Designing a nanobody against a phosphomevalonate dehydratase small subunit-like protein

The target, an alphaproteobacterial protein with a phosphomevalonate dehydratase small subunit-like domain, possibly shown only in part: MTEGSRWSARALVRGLAEGPAMVSGTALSFLGDLDIRTGRVVGASSDLAGRVVAGRVLVLPETRGSAGAWRFLYQLKVHGTHPAALVLRTLPDPSVVQGAILSEVPVVMPSDAGFWDAIRDGEILRVDGDAACVAQNSNG

The starting nanobody: QVQLQESGGGLVQAGGSLRLSCAASGSLAKYPIVGWYRQAPGKQREFVAISLPLATDYAGSVKGRFTISRDNAKNTVYLQMNSLEPEDTAVYYCNVTRGGLFYWGQGTQVTVSA

Structure prediction before any mutation:
Amino acid sequence: MTEGSRWSARALVRGLAEGPAMVSGTALSFLGDLDIRTGRVVGASSDLAGRVVAGRVLVLPETRGSAGAWRFLYQLKVHGTHPAALVLRTLPDPSVVQGAILSEVPVVMPSDAGFWDAIRDGEILRVDGDAACVAQNSNG
Amino acid sequence: QVQLQESGGGLVQAGGSLRLSCAASGSLAKYPIVGWYRQAPGKQREFVAISLPLATDYAGSVKGRFTISRDNAKNTVYLQMNSLEPEDTAVYYCNVTRGGLFYWGQGTQVTVSA
Repeated sequence: MTEGSRWSARALVRGLAEGPAMVSGTALSFLGDLDIRTGRVVGASSDLAGRVVAGRVLVLPETRGSAGAWRFLYQLKVHGTHPAALVLRTLPDPSVVQGAILSEVPVVMPSDAGFWDAIRDGEILRVDGDAACVAQNSNG
Repeated sequence: QVQLQESGGGLVQAGGSLRLSCAASGSLAKYPIVGWYRQAPGKQREFVAISLPLATDYAGSVKGRFTISRDNAKNTVYLQMNSLEPEDTAVYYCNVTRGGLFYWGQGTQVTVSA
């Protein structure tokens, strides 16, 4: 087992989660880009189009959303299709933070620039909003 | 706590097929998210396939060639792997997810020769 890396992060929503990274270079809108029942990205402008966010650690440059974003993220939680965590380059709209709190989805912003160069789509990440870090998962 | 045991791995020539099975020791129905992952020598474990009640998804490198399925009555998760390539050589792990944490199997070796 190859030893994983660990990166410091600003924690916006506490909690612990792990899952496979889903890495995007485009914004994701919780209002318009996701099918709540499936967790599938239906927004045509997203580079994640067609993919399912359920259980994933979403690694995004930004989220788009406004006053209604918390409802949609919470509806994903109700359907069991929500992401495991959010890892963001830029500060999200407060409504996204509110939705993540209600849905128990940790949200962090890596402060270590090395994270952004190292992360690869599909790799297992552990997001620790209590310890303010993101780590590659080691299974032993 | 659920225990998972993969089987069905082995040596196969490029272009061949394998079906992996993952037997769960408890009720698989309690785990709405099941998946397959793989780890090639010297690489990190990576996502292969995921199944939810209303959706499936695959890593781009295996889409169209691999199919995940589950049989809750048999407490088993499957991965049908067709058109295998040497780059598919890895230890394959099934998992189930509950509460944001993963529960892993022991792994089964798949080796694809040219």

Residues are numbered sequentially along each chain, without antibody numbering. All structures and outcomes here are computed rather than measured, and real binding may differ.

The site combines strands and loops. The nanobody's framework residues Y37, F47 and W104 cover a patch formed by target P20, R56, G122 and I124. Its CDR2 loop meets target R37, R40, R51, V52 and A54, while CDR3 runs along the target strand from E18 to P20. Each candidate changes the nanobody and is compared with the template, the best design up to that point.

Problem: I would be grateful to learn whether the I50V/L52N variant is expected to keep, gain or lose binding.

Solution: It is likely to lose much of its binding. In the template, I50 grazes target A54 and L52 rests against it. Valine shortens the first side chain and asparagine makes the second polar, which may weaken this small hydrophobic contact. The candidate has no reliable docked structure, and the two effects cannot be separated.

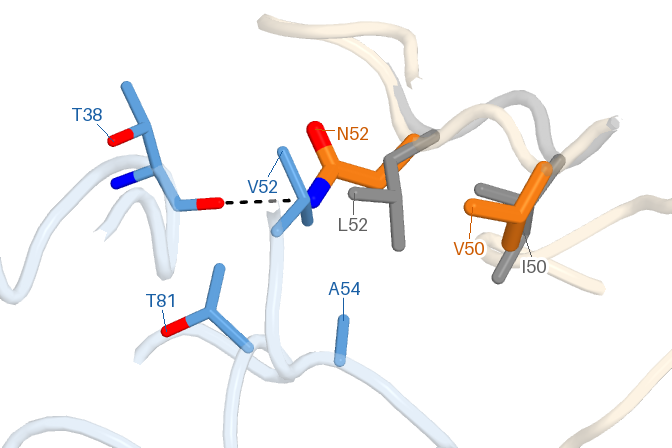
I50V/L52N near target V52 and A54, with old side chains gray, new ones orange and target residues blue. The close-ups each come from a single predicted structure, whose polar contacts are dashed; only those that persist from model to model count as bonds in the text.

Problem: If I introduce L52F/L101M, does predicted binding go down?

Solution: Yes, it drops sharply. CDR2's L52 lies against target A54, whereas CDR3's L101 has no consistent partner. Both replacements are hydrophobic, but a rigid phenyl ring may fit poorly where a branched leucine sits. With two changes and an uncertain placement, that remains a guess.

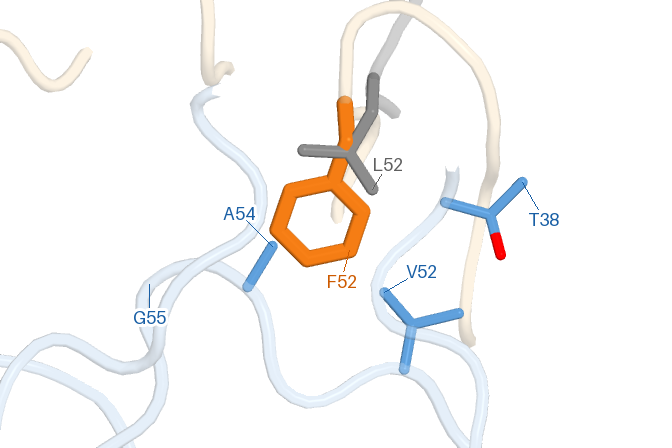
L52F beside target V52, A54 and G55.

Problem: Can I order A55D/F102T without worrying about losing binding?

Solution: No, a large loss is predicted, with no dependable binding arrangement. A55 lightly brushes target T38, R40 and V52, and F102 covers target E18, G19 and P20. Aspartate may crowd the first spot or bury a charge there, while threonine offers far less nonpolar surface at the second. Either could be responsible.

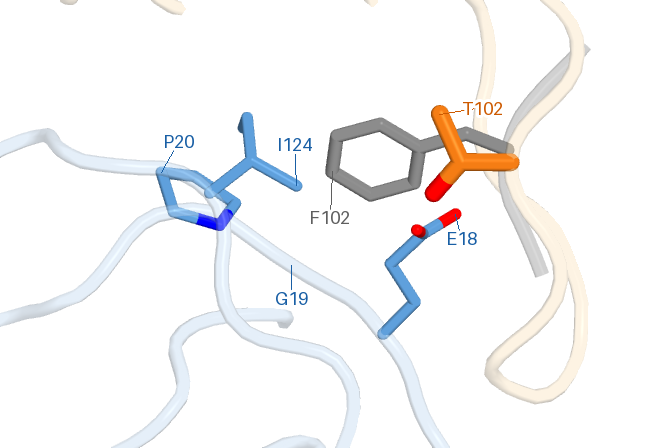
F102T beside target E18, G19, P20 and I124.

Problem: Is I33D expected to keep, gain or lose binding?

Solution: It is likely to gain binding. I33, in CDR1, only skims target A54, G55 and G80, and D33 has no persistent target contact. A charged side chain may suit a partly exposed position better, but the contacts do not explain the gain. I33D enters the template.

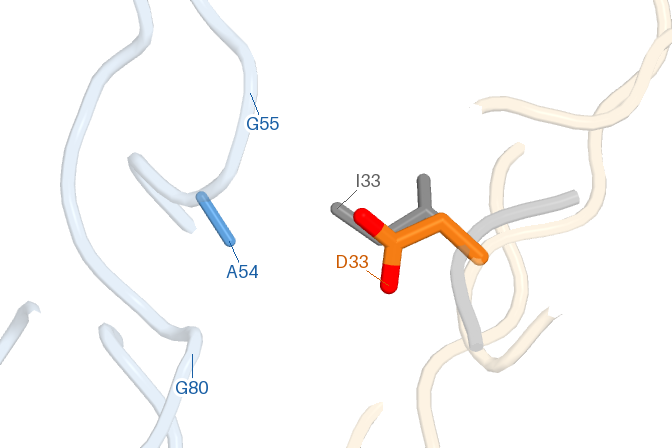
I33D near target A54, G55 and G80.

Problem: So if I introduce D57L, does predicted binding go down?

Solution: Yes, steeply. D57, in CDR2, lies against target R51 and V52 and hydrogen-bonds to the V52 backbone. Leucine is similar in size, but its side chain can neither make that bond nor complement the nearby arginine's charge. Losing this polar anchor plausibly explains why the candidate cannot be placed with confidence.

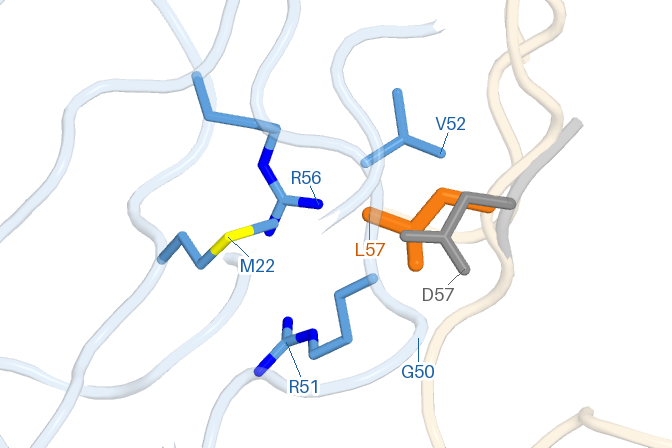
D57L, overlaid on the template's pose, near target R51, V52 and R56.

Problem: Can I order P53L/F102L without worrying about losing binding?

Solution: Yes, predicted binding holds about steady. Neither proline nor leucine at CDR2 position 53 engages the target consistently. In this template F102 rests on target G19 and P20, whereas L102 meets target E18 and I124 and hydrogen-bonds to E18 through its own backbone. This looks like an even trade of contacts, and neither change is kept.

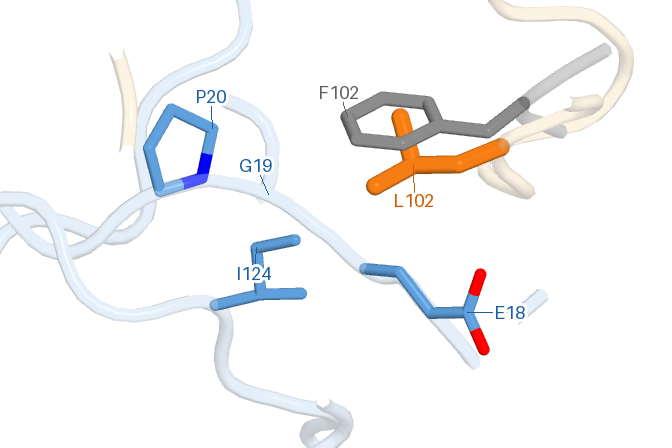
F102L among target E18, G19, P20 and I124.

Problem: Would you expect the L52Y variant to keep, gain or lose binding?

Solution: It is likely to lose binding by a wide margin. Replacing the leucine that meets target A54 is enough, on its own, to leave the docking uncertain. Tyrosine brings a broad ring and a hydroxyl, probably a poor match for a compact nonpolar spot.

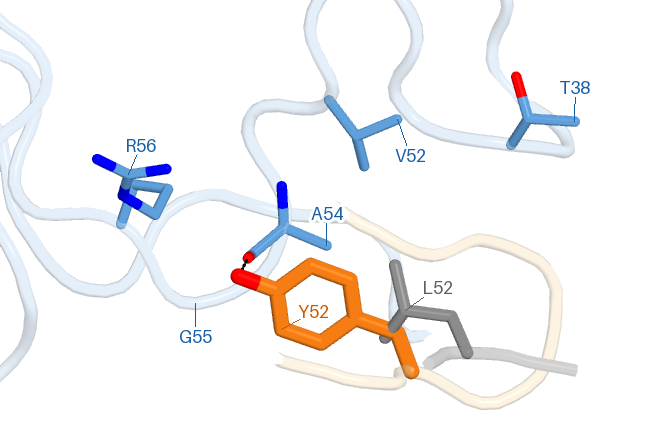
L52Y near target V52, A54 and R56.

Problem: If I introduce A29S/G100S, does predicted binding go down?

Solution: Yes, it falls a long way, and no convincing complex emerges. CDR1's A29 has no regular target contact, and CDR3's G100 only brushes target E18, so lost contacts explain little. Glycine may permit a backbone shape that serine disfavors, although A29S could also contribute.

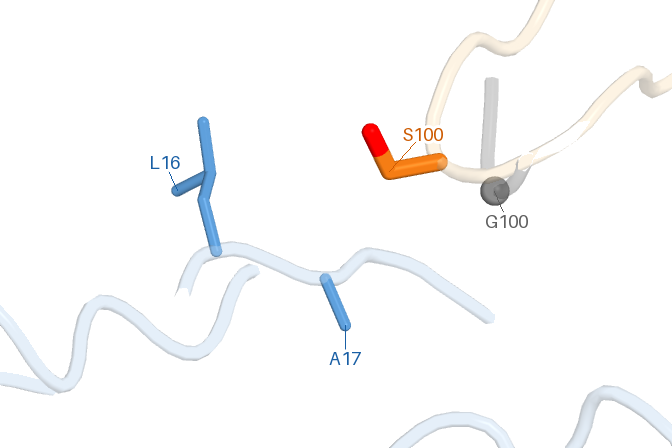
G100S near target L16 and A17.

Problem: Can I order L52D without worrying about losing binding?

Solution: No, predicted binding drops heavily, and the nanobody has no well-defined placement. Aspartate puts a charge where leucine meets the methyl group of target A54, which cannot compensate for stripping water from a carboxylate. Together with L52Y, this suggests that the position needs both nonpolar character and a suitable shape.

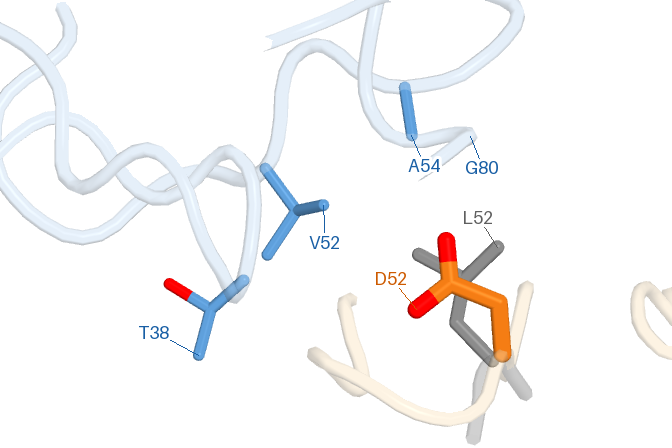
L52D, overlaid on the template's pose, near target T38, V52 and A54.

Problem: I would like to know whether T56S/F102S is expected to keep, gain or lose binding.

Solution: It is likely to lose a great deal, with the docking left unresolved. T56 hydrogen-bonds to target R40 through its backbone, which serine could in principle still do. F102S removes the ring covering target G19 and P20. That lost hydrophobic surface is a plausible cause, but neither change is tested alone.

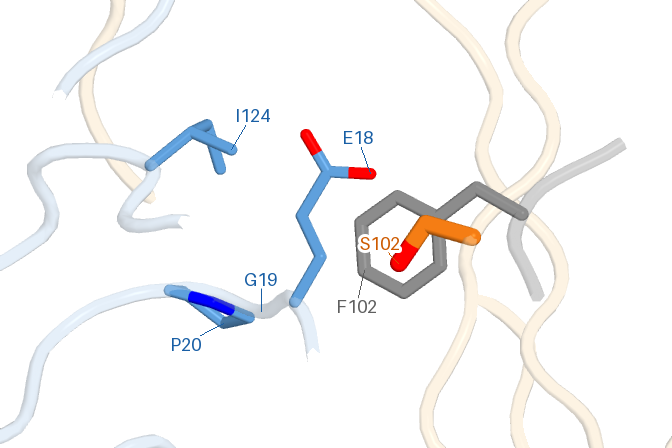
F102S beside target E18, G19, P20 and I124.

Problem: So if I introduce L52S/D57K, does predicted binding go down?

Solution: Yes, greatly, and no trustworthy arrangement is found. Serine withdraws most of the nonpolar surface facing target A54. Lysine replaces the carboxylate bonded to the target's V52 backbone and brings a positive charge near target R51. Both positions are sensitive to single changes, so both may contribute.

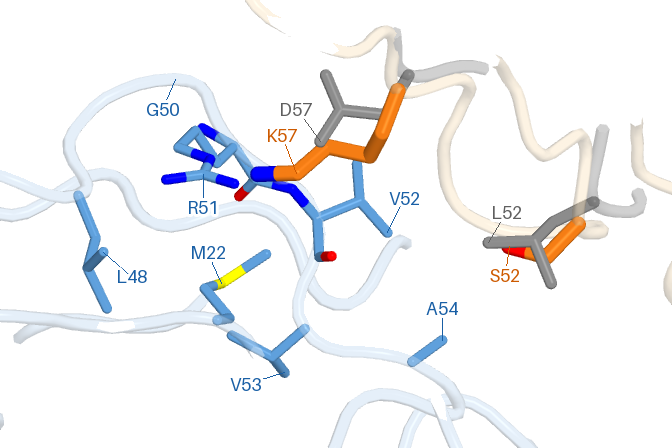
L52S/D57K, overlaid on the template's pose, near target R51, V52 and A54.

Problem: Can I order L54I/G100N without worrying about losing binding?

Solution: No, a severe drop is predicted. CDR2's L54 leans on target R37, and isoleucine branches closer to the backbone, which could disturb that fit. Asparagine replaces the flexible glycine that grazes target E18. This echoes A29S/G100S, but an uncertain structure and paired changes prevent blaming position 100 alone.

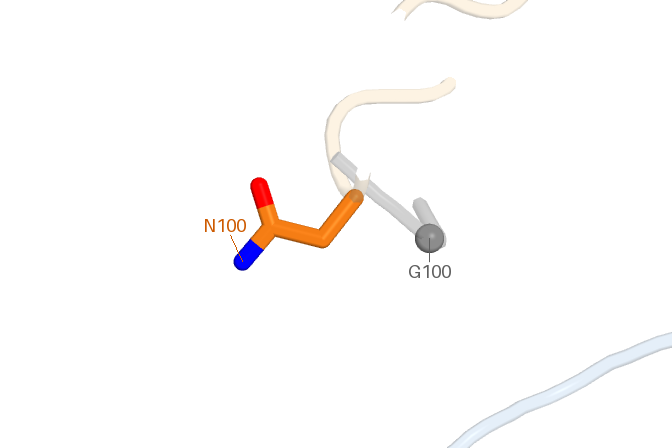
G100N, overlaid on the template's pose, with no target residue close enough to draw.

Problem: Is the P32N/T97V variant expected to keep, gain or lose binding?

Solution: It is likely to gain binding. CDR1's P32 has no lasting target contact, whereas N32 hydrogen-bonds to the backbone of target G80, using an amide side chain that proline lacks. CDR3 position 97 has no steady partner as threonine or valine. The new bond is an attractive explanation, though valine could help by stabilizing the nanobody's shape. Both changes join I33D in the template.

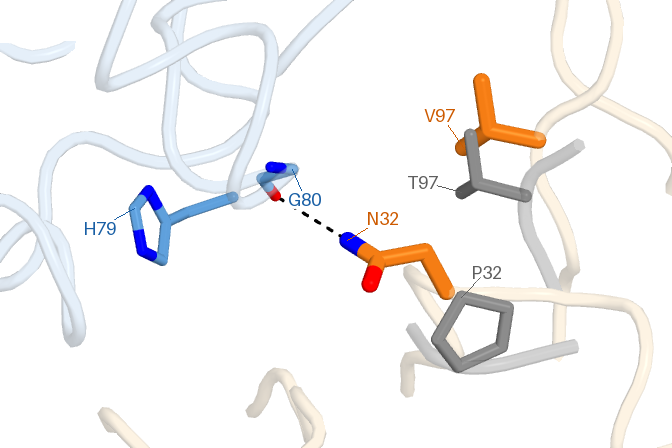
P32N/T97V, with target H79 and G80.

Problem: If I introduce T56P/D57M, does predicted binding go down?

Solution: Yes, it drops substantially, leaving no credible docking. Proline restricts the backbone at position 56, which hydrogen-bonds to target R40. Methionine cannot reproduce the bond from D57 to the target's V52 backbone. Two neighboring polar anchors are thus at risk, and their shares of the loss are unknown.

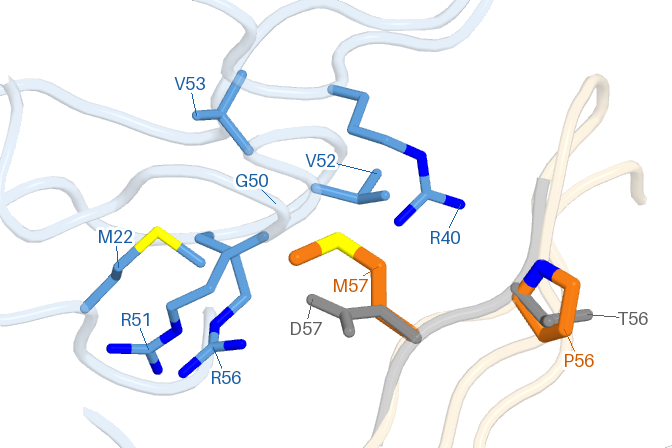
T56P/D57M, overlaid on the template's pose, near target R40, R51 and V52.

Problem: Can I order R98K without worrying about losing binding?

Solution: No, predicted binding is much weaker, although the positive charge is preserved. Neither residue at this CDR3 position touches the target consistently, and nanobody W104 even gains a contact with target G140. The contacts do not account for the loss. Arginine may support the loop's shape in a way lysine cannot.

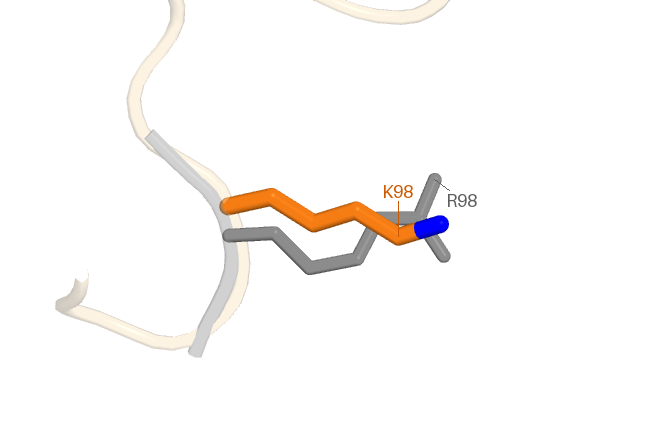
R98K, with no target residue close enough to draw.

Problem: I would be grateful to learn whether L52F/L54N is expected to keep, gain or lose binding.

Solution: It is likely to lose binding badly, with no settled position on the target. Phenylalanine again puts a ring where leucine meets target A54, and asparagine offers a shorter, more polar surface to target R37. Since every replacement tried at position 52 accompanies a loss, this says little about L54N itself.

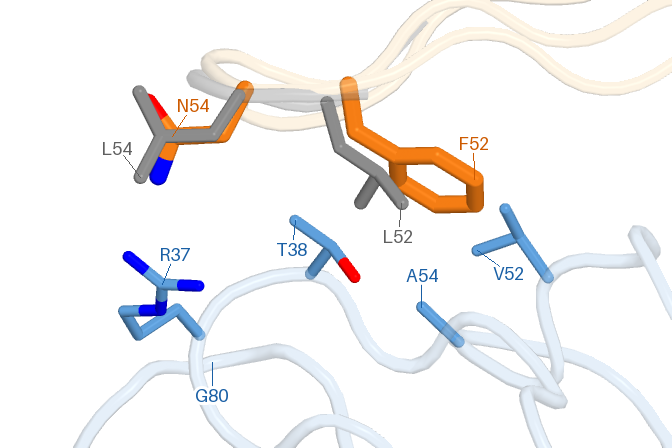
L52F/L54N near target R37, T38 and A54.

Problem: So if I introduce G99R/F102L, does predicted binding go down?

Solution: No, it goes up. CDR3 position 99 only grazes target L16 as either glycine or arginine. In this template F102 already hydrogen-bonds to target E18 through its backbone and lies against target E18, G19 and I124. L102 keeps all of this except the G19 contact. Leucine may fit more comfortably, but no added contact at either position explains the gain. Both changes enter the template.

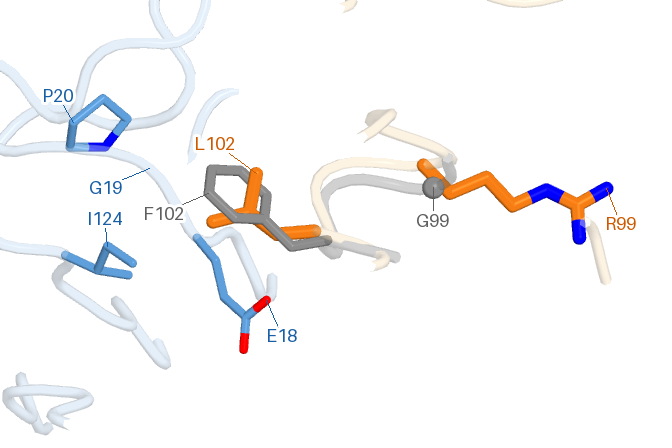
G99R/F102L, with target E18, G19, P20 and I124.

Problem: Can I order R99G without worrying about losing binding?

Solution: Yes, predicted binding stays about the same. Glycine brushes target L16 just as arginine does. Undoing G99R costs little, which points to F102L as the main source of the preceding gain, even though P53L/F102L brings no benefit on an earlier template. The template keeps R99.

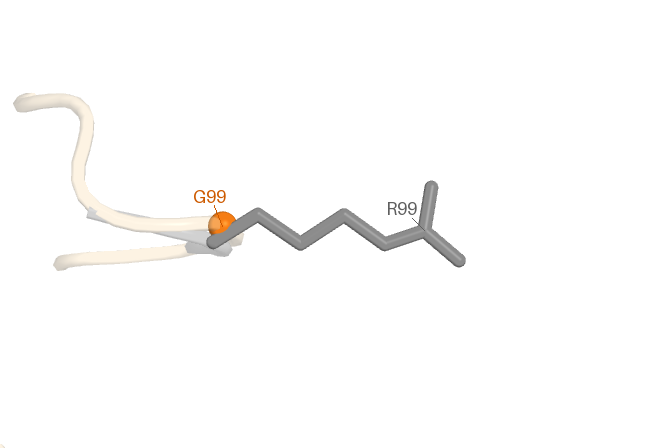
R99G, with no target residue close enough to draw.

The best design overall carries P32N/I33D/T97V/G99R/F102L. Its predicted binding is far better than the starting nanobody's, and its interface is modelled with confidence.

Its sequence is: QVQLQESGGGLVQAGGSLRLSCAASGSLAKYNDVGWYRQAPGKQREFVAISLPLATDYAGSVKGRFTISRDNAKNTVYLQMNSLEPEDTAVYYCNVVRRGLLYWGQGTQVTVSA

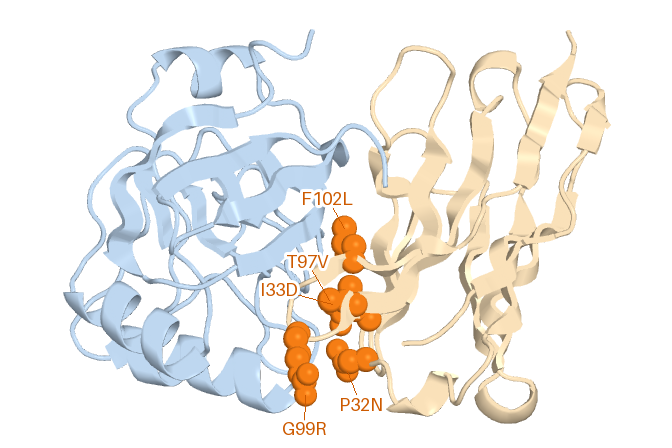
The final complex, with the target pale blue, the nanobody pale orange and side chains that differ from the start as orange spheres.

Against this target, the predictions favor a CDR2 left largely intact. It needs a compact hydrophobic leucine at 52 against target A54 and an aspartate at 57 bonded to the target's V52 backbone. L54, A55 and T56 meet target R37, T38 and R40 respectively, though their individual importance is untested. In CDR1, the predictions favor aspartate over isoleucine at 33 and, alongside T97V, an asparagine at 32 that reaches target G80.

In CDR3, the favored arrangement has G100 and L102 making backbone hydrogen bonds to target E18, L101 against target L16 and E18, and a sizeable hydrophobic side chain at 102 reaching target I124. Position 99 accepts glycine or arginine. The framework, never varied here, completes the interface: Y37, F47 and W104 cover the patch around target P20 and I124, F47 pairs its backbone with target G122, Q44 hydrogen-bonds to target Q136, and R45 lies against target I124 and N139.

The predictions argue against aromatic or polar replacements at 52, loss of the carboxylate at 57, and lysine at 98. Less firmly, because the evidence comes from paired changes, they discourage replacing G100 or putting a small polar residue at 102.